Target, a bacterial addiction module toxin of the HicA family: MGRLAGFDYRTVSRRLKKFGFEFCWQAAGSHEIWFCRKSGRYTTIPNHPGDLPEGTLRAILKQAGISPDEFLKK

Starting binder, an antibody Fv: VH: QVQLVQSGAEVKKPGSSVKVSCKASGYTFSDYLIEWVRQAPGQGLEWMGIIYPAFDFADYNQRFKGRVTITADESTSTAYMELSSLRSEDTAVYYCARSSYNRAFHLDLWGQGTLVTVSS VL: DIVMTQTPLSLSVTPGQPASISCRSSQSIVNNFYITGLHWYLQKPGQSPQLLIYEVSNRFSGVPDRFSGSGSGTDFTLKISRVEAEDVGVYYCMQLYVLKGTFGQGTKLEIK

The site spans target strands carrying W25, I33, F35, Y42 and T44, and a helical stretch carrying A59, I60, K62 and Q63. In the starting design, CDR-H2 reaches both regions, CDR-H3 lies along Y42, CDR-H1 meets the helix, and the light chain covers W25 and F35. Binder residues are marked heavy or light, and unmarked residues belong to the target. Numbering is sequential along each chain, with no antibody scheme applied.

All structures and effects on binding are computed predictions, not measurements. Each mutant is built on and compared with the reference, the best design so far, which is initially the starting design.

On this prediction, heavy F105L would make binding weaker. The CDR-H3 phenylalanine rests against W25 and Y42, and leucine probably offers too little flat surface to cover both rings. The mutant cannot be placed reliably, so its own contacts are unknown.

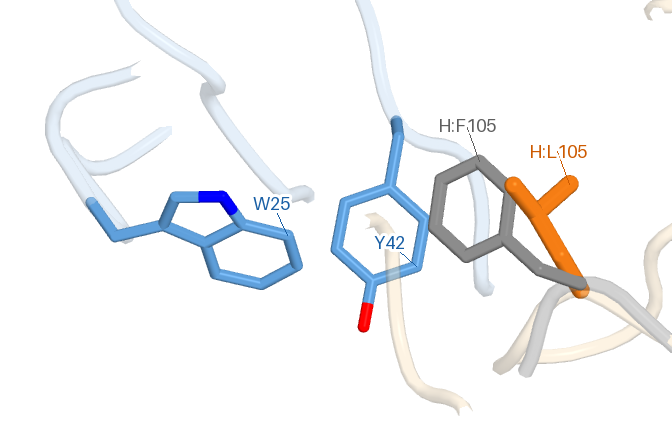
Heavy F105L is overlaid on the reference pose beside W25 and Y42, with the old side chain gray, the new one orange and target residues blue. Here and below, any dashes link polar atoms that lie close in one sampled model; the text counts only contacts that most of the models share.

With the reference as the baseline, heavy R103L keeps predicted affinity about level. The CDR-H3 arginine contacts F35 and G40 and hydrogen bonds through its backbone to G40 and Y42. Leucine instead lies against C24, W25 and F35, while heavy F57 loses A27 and heavy Y101 loses its backbone bond to Y42. New nonpolar contact may offset these losses, and the swap is not kept.

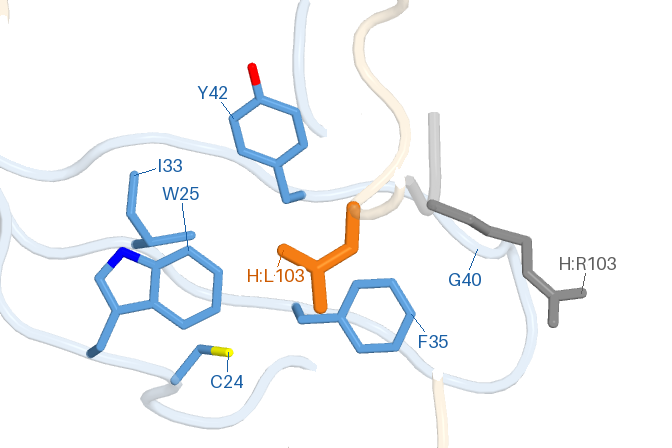
Heavy R103L is shown with C24, W25, I33, F35, G40 and Y42.

If we introduce light N32E, we expect looser binding. This CDR-L1 asparagine only grazes R37, and the mutant has no dependable pose. Glutamate might seem a natural partner for that arginine, so the contacts leave the loss unexplained.

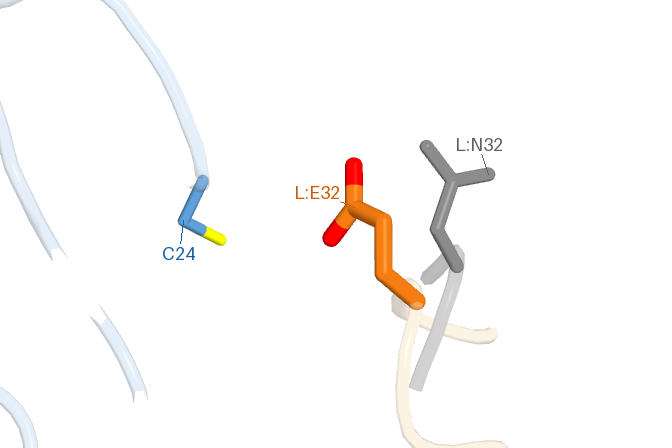
Light N32E is overlaid on the reference pose near C24.

The heavy A54R mutant is predicted to engage the target less strongly than the reference does. The CDR-H2 alanine sits just within reach of A59 and Q63. The mutant's placement is uncertain, but a long, charged side chain may not fit so close to the helix.

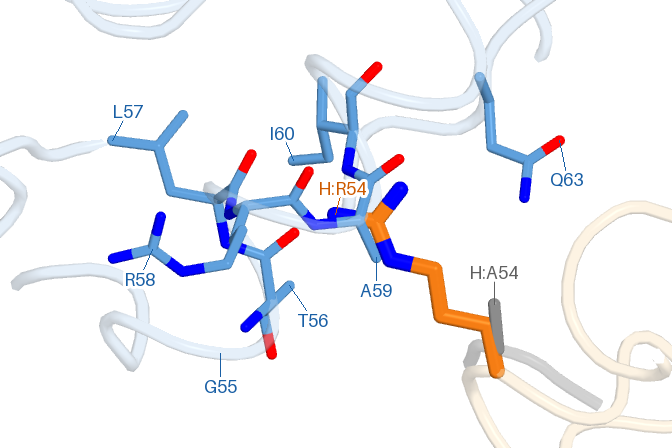
Heavy A54R is overlaid on the reference pose beside G55 through I60 and Q63.

With heavy Y101S, binding is expected to decrease relative to the reference. The CDR-H3 tyrosine lies against Y42 and Q63 and forms a backbone hydrogen bond with Y42. No reliable pose emerges for the mutant. Serine has the same backbone groups, which suggests that the missing ring is responsible.

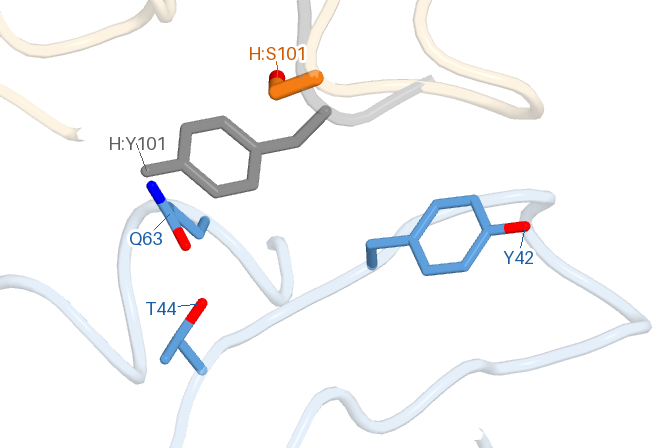
Heavy Y101S is shown with Y42, T44 and Q63.

What light V98K does to modelled binding is strengthen it. Both residues contact W25 from CDR-L3, and the longer lysine may lie along the indole ring more favorably. The contacts do not settle this, since heavy Y52 also loses I33 and heavy Y101 loses its backbone bond to Y42. This mutant becomes the reference.

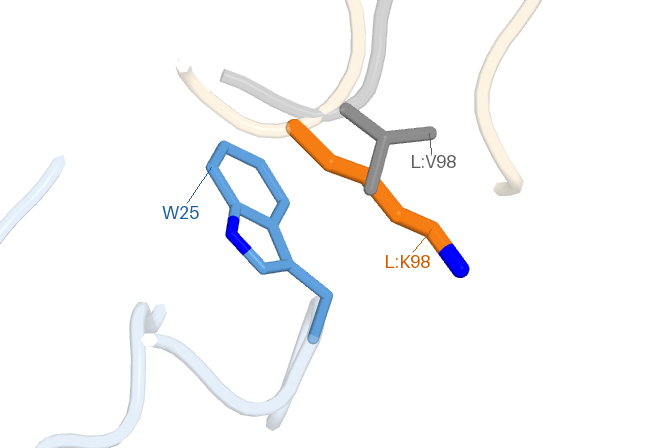
Light V98K is shown with W25.

By this calculation, heavy N102D would make binding little different. The CDR-H3 asparagine skims G40, R41 and Y42, whereas aspartate skims only G40. The added charge forms no salt bridge with R41, and the reference stands.

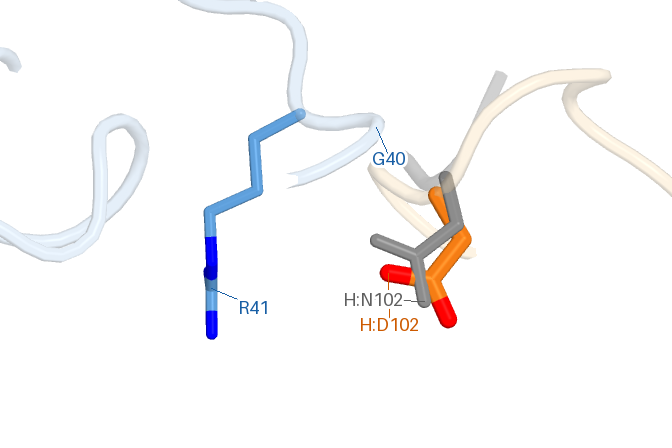
Heavy N102D is shown with G40 and R41.

Against the reference, heavy D31K lowers predicted affinity. The CDR-H1 aspartate forms a salt bridge with K62. Lysine still touches K62, but replaces an attractive pair with two positive charges, the likely source of the loss.

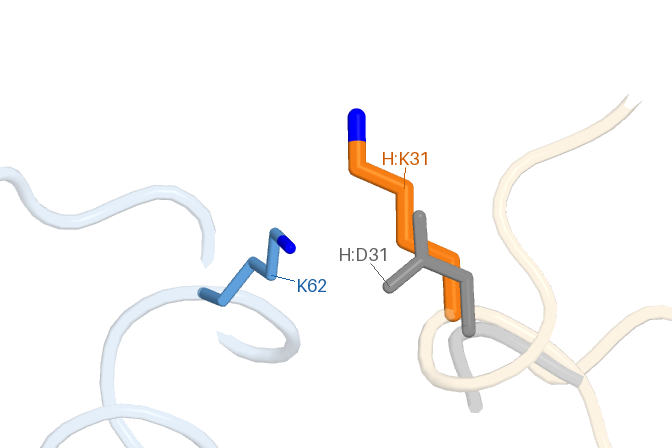
Heavy D31K is shown with K62.

If we introduce light L99G, the prediction is much tighter binding. The CDR-L3 leucine contacts W25 and I33, while glycine scarcely reaches W25. However, heavy Y52 regains I33, and light K98 gains a backbone hydrogen bond to W25. Removing the side chain plausibly gives its neighbors room to settle against the target. The swap is carried forward.

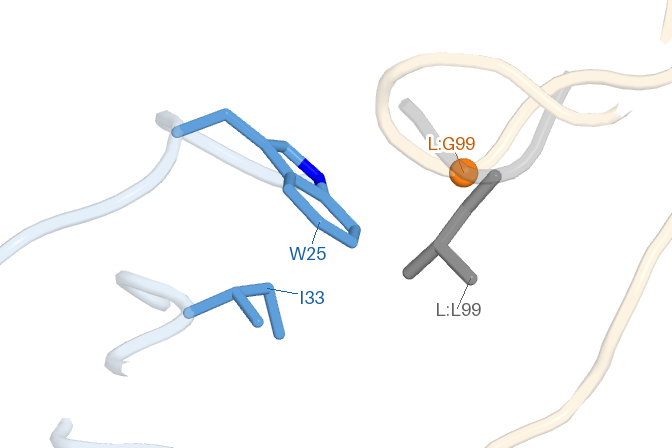
Light L99G is shown with W25 and I33.

The light K98L mutant is modelled as engaging the target about as strongly as the reference. Leucine preserves both the packing and the backbone bond at W25. Heavy D31 adds contact with K62, and heavy Y101 trades a hydrogen bond to T44 for a backbone bond with Y42. Positive charge thus seems dispensable here, and the earlier gain over valine may reflect reach or shape. Lysine is retained.

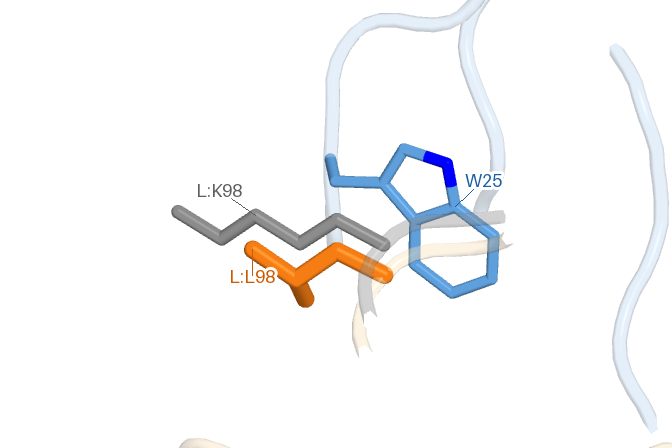
Light K98L is shown with W25.

Once heavy N102P is made, binding is expected to increase. Where asparagine makes only glancing contacts, proline lies against Q63 and forms a backbone hydrogen bond with Y42. Neighboring heavy R103 gains a bond to the S39 backbone and contact with R41, despite their like charges. Proline may hold CDR-H3 in a shape that suits the target strand. This mutant is the new reference.

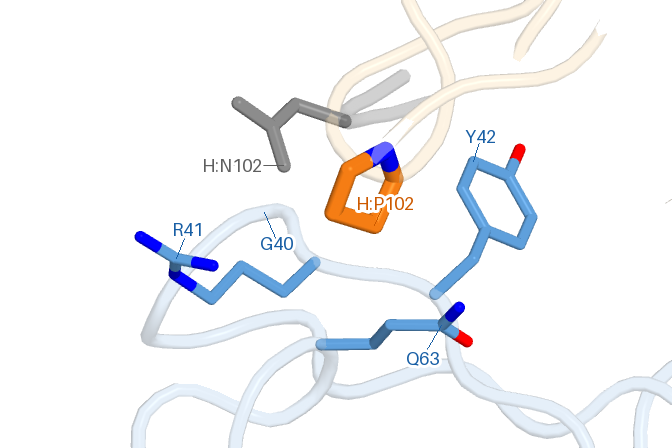
Heavy N102P is shown with G40, R41, Y42 and Q63.

What heavy F55D does to predicted binding is weaken it greatly. The CDR-H2 phenylalanine bridges T44 and the helical residues T56, A59, I60 and Q63, whereas aspartate contacts only H31 and T44. CDR-H3 also loses packing at T43 and R41, though it gains some at Y42. A short, charged group appears ill suited to this largely nonpolar patch.

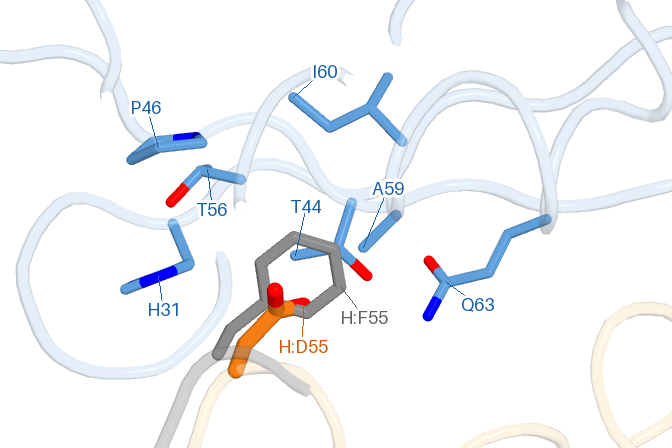
Heavy F55D is shown with H31, T44, T56, A59, I60 and Q63.

On this prediction, light Y34G would leave binding essentially unchanged. The CDR-L1 tyrosine merely brushes R37, and glycine makes no persistent contact. This ring seems peripheral to the interface, and the reference is unchanged.

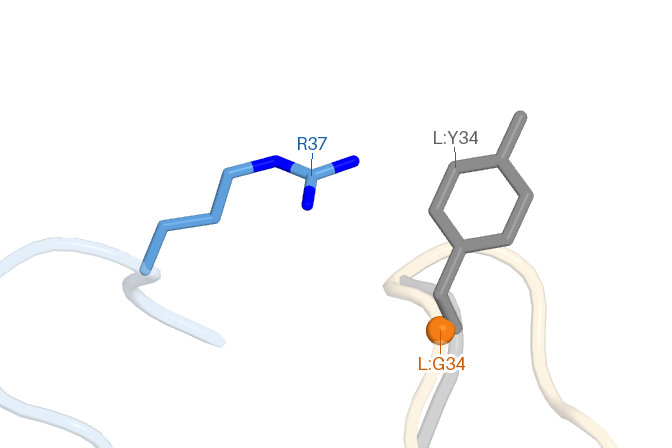
Light Y34G is shown with R37.

Relative to the reference, heavy F55S sharply lowers computed affinity. Serine gives up the ring's packing against the helix and only grazes H31, T44 and Q63, while heavy Y101 loses T43. Because a neutral residue also fares badly, the aspartate result probably reflects loss of the ring and not charge alone.

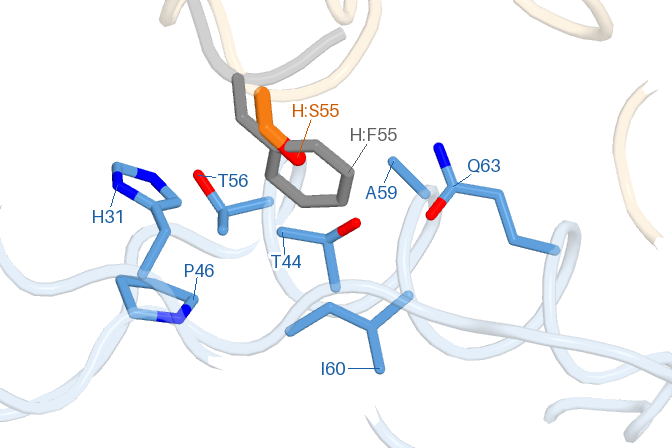
Heavy F55S is shown with H31, T44, T56, A59, I60 and Q63.

If we introduce heavy F105E, we see looser modelled binding. Glutamate keeps contact with Y42 and hydrogen bonds to it, but abandons W25. Heavy R103 loses its bond to S39 and its packing against R41. New contacts from heavy Y101 to T43 and heavy P102 to Y42 apparently do not compensate. Together with the leucine mutant, this suggests a preference for an aromatic ring.

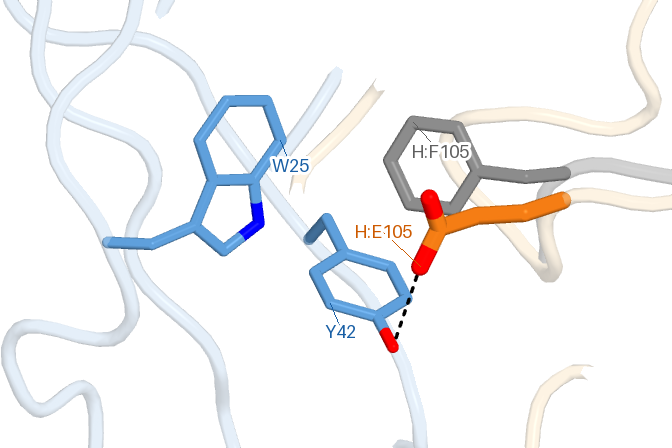
Heavy F105E is shown with W25 and Y42.

The heavy Y52M mutant is predicted to engage the target far less strongly than the reference. The CDR-H2 tyrosine rests on I33. Methionine contacts T44 instead, and heavy F57 loses its own contact there. The rigid ring may both cover I33 and organize the loop in a way that a flexible chain cannot.

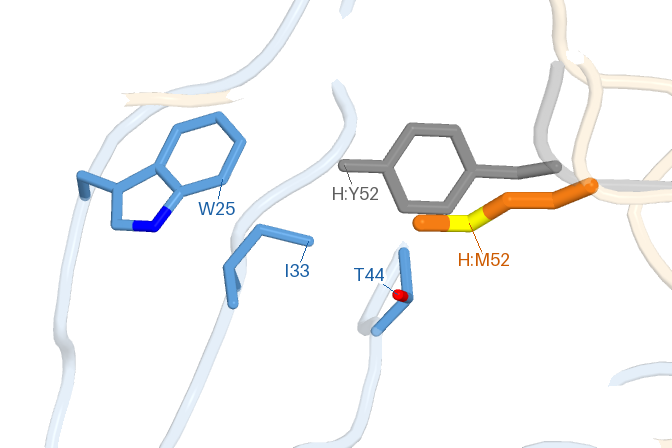
Heavy Y52M is shown with W25, I33 and T44.

With heavy P102G, binding is expected to fall steeply. Glycine loses proline's backbone bond with Y42 and its contact with Q63, and only skims G40 and Y42. Heavy Y101 also loses T43 and its hydrogen bonds to T44. Glycine's flexibility probably loosens this part of CDR-H3, consistent with a benefit from backbone restraint.

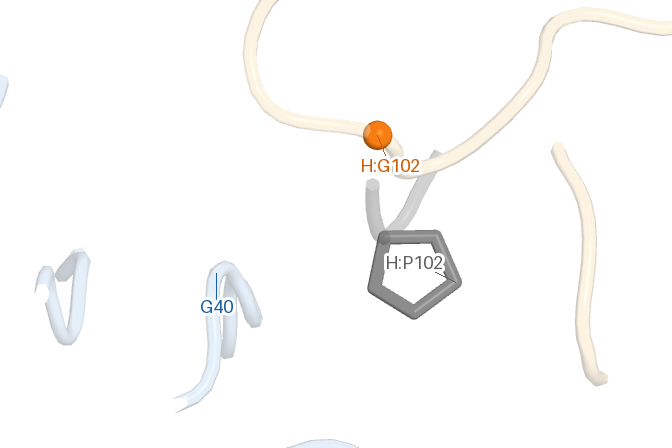
Heavy P102G is shown near G40, with the reference overlaid on the mutant's pose.

The best design overall carries light V98K/L99G and heavy N102P. It has a confidently modelled interface and is predicted to bind far more strongly than the starting design.

Final binder: VH: QVQLVQSGAEVKKPGSSVKVSCKASGYTFSDYLIEWVRQAPGQGLEWMGIIYPAFDFADYNQRFKGRVTITADESTSTAYMELSSLRSEDTAVYYCARSSYPRAFHLDLWGQGTLVTVSS VL: DIVMTQTPLSLSVTPGQPASISCRSSQSIVNNFYITGLHWYLQKPGQSPQLLIYEVSNRFSGVPDRFSGSGSGTDFTLKISRVEAEDVGVYYCMQLYKGKGTFGQGTKLEIK

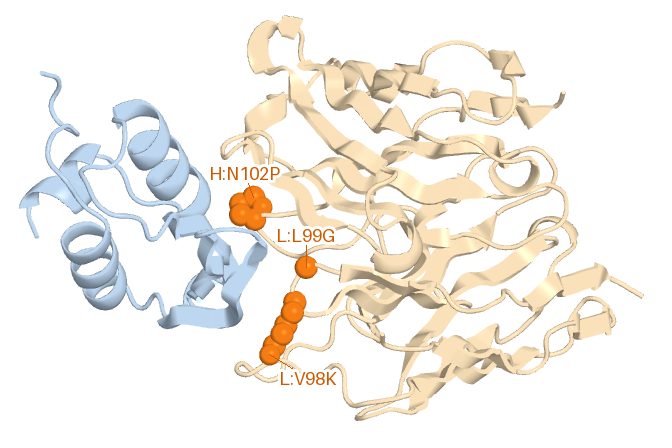
The final complex is shown with the target pale blue, the binder pale orange and side chains that differ from the start as orange spheres.

For this target, the predictions favor an aromatic core: heavy F55 between T44 and the helix, heavy Y52 on I33, heavy Y101 along Y42 to T44, and heavy F105 against W25 and Y42. Around that core, they favor an acidic residue at heavy 31 facing K62, proline at heavy 102, and glycine over a bulky leucine at light 99. Either lysine or leucine serves against W25 at light 98, while heavy 103 and light 34 each tolerate the swap tried. The predictions disfavor replacing the core rings with small, charged or aliphatic side chains, placing a positive charge opposite K62, and putting glycine at heavy 102. For less certain reasons, they also disfavor arginine at heavy 54 and glutamate at light 32.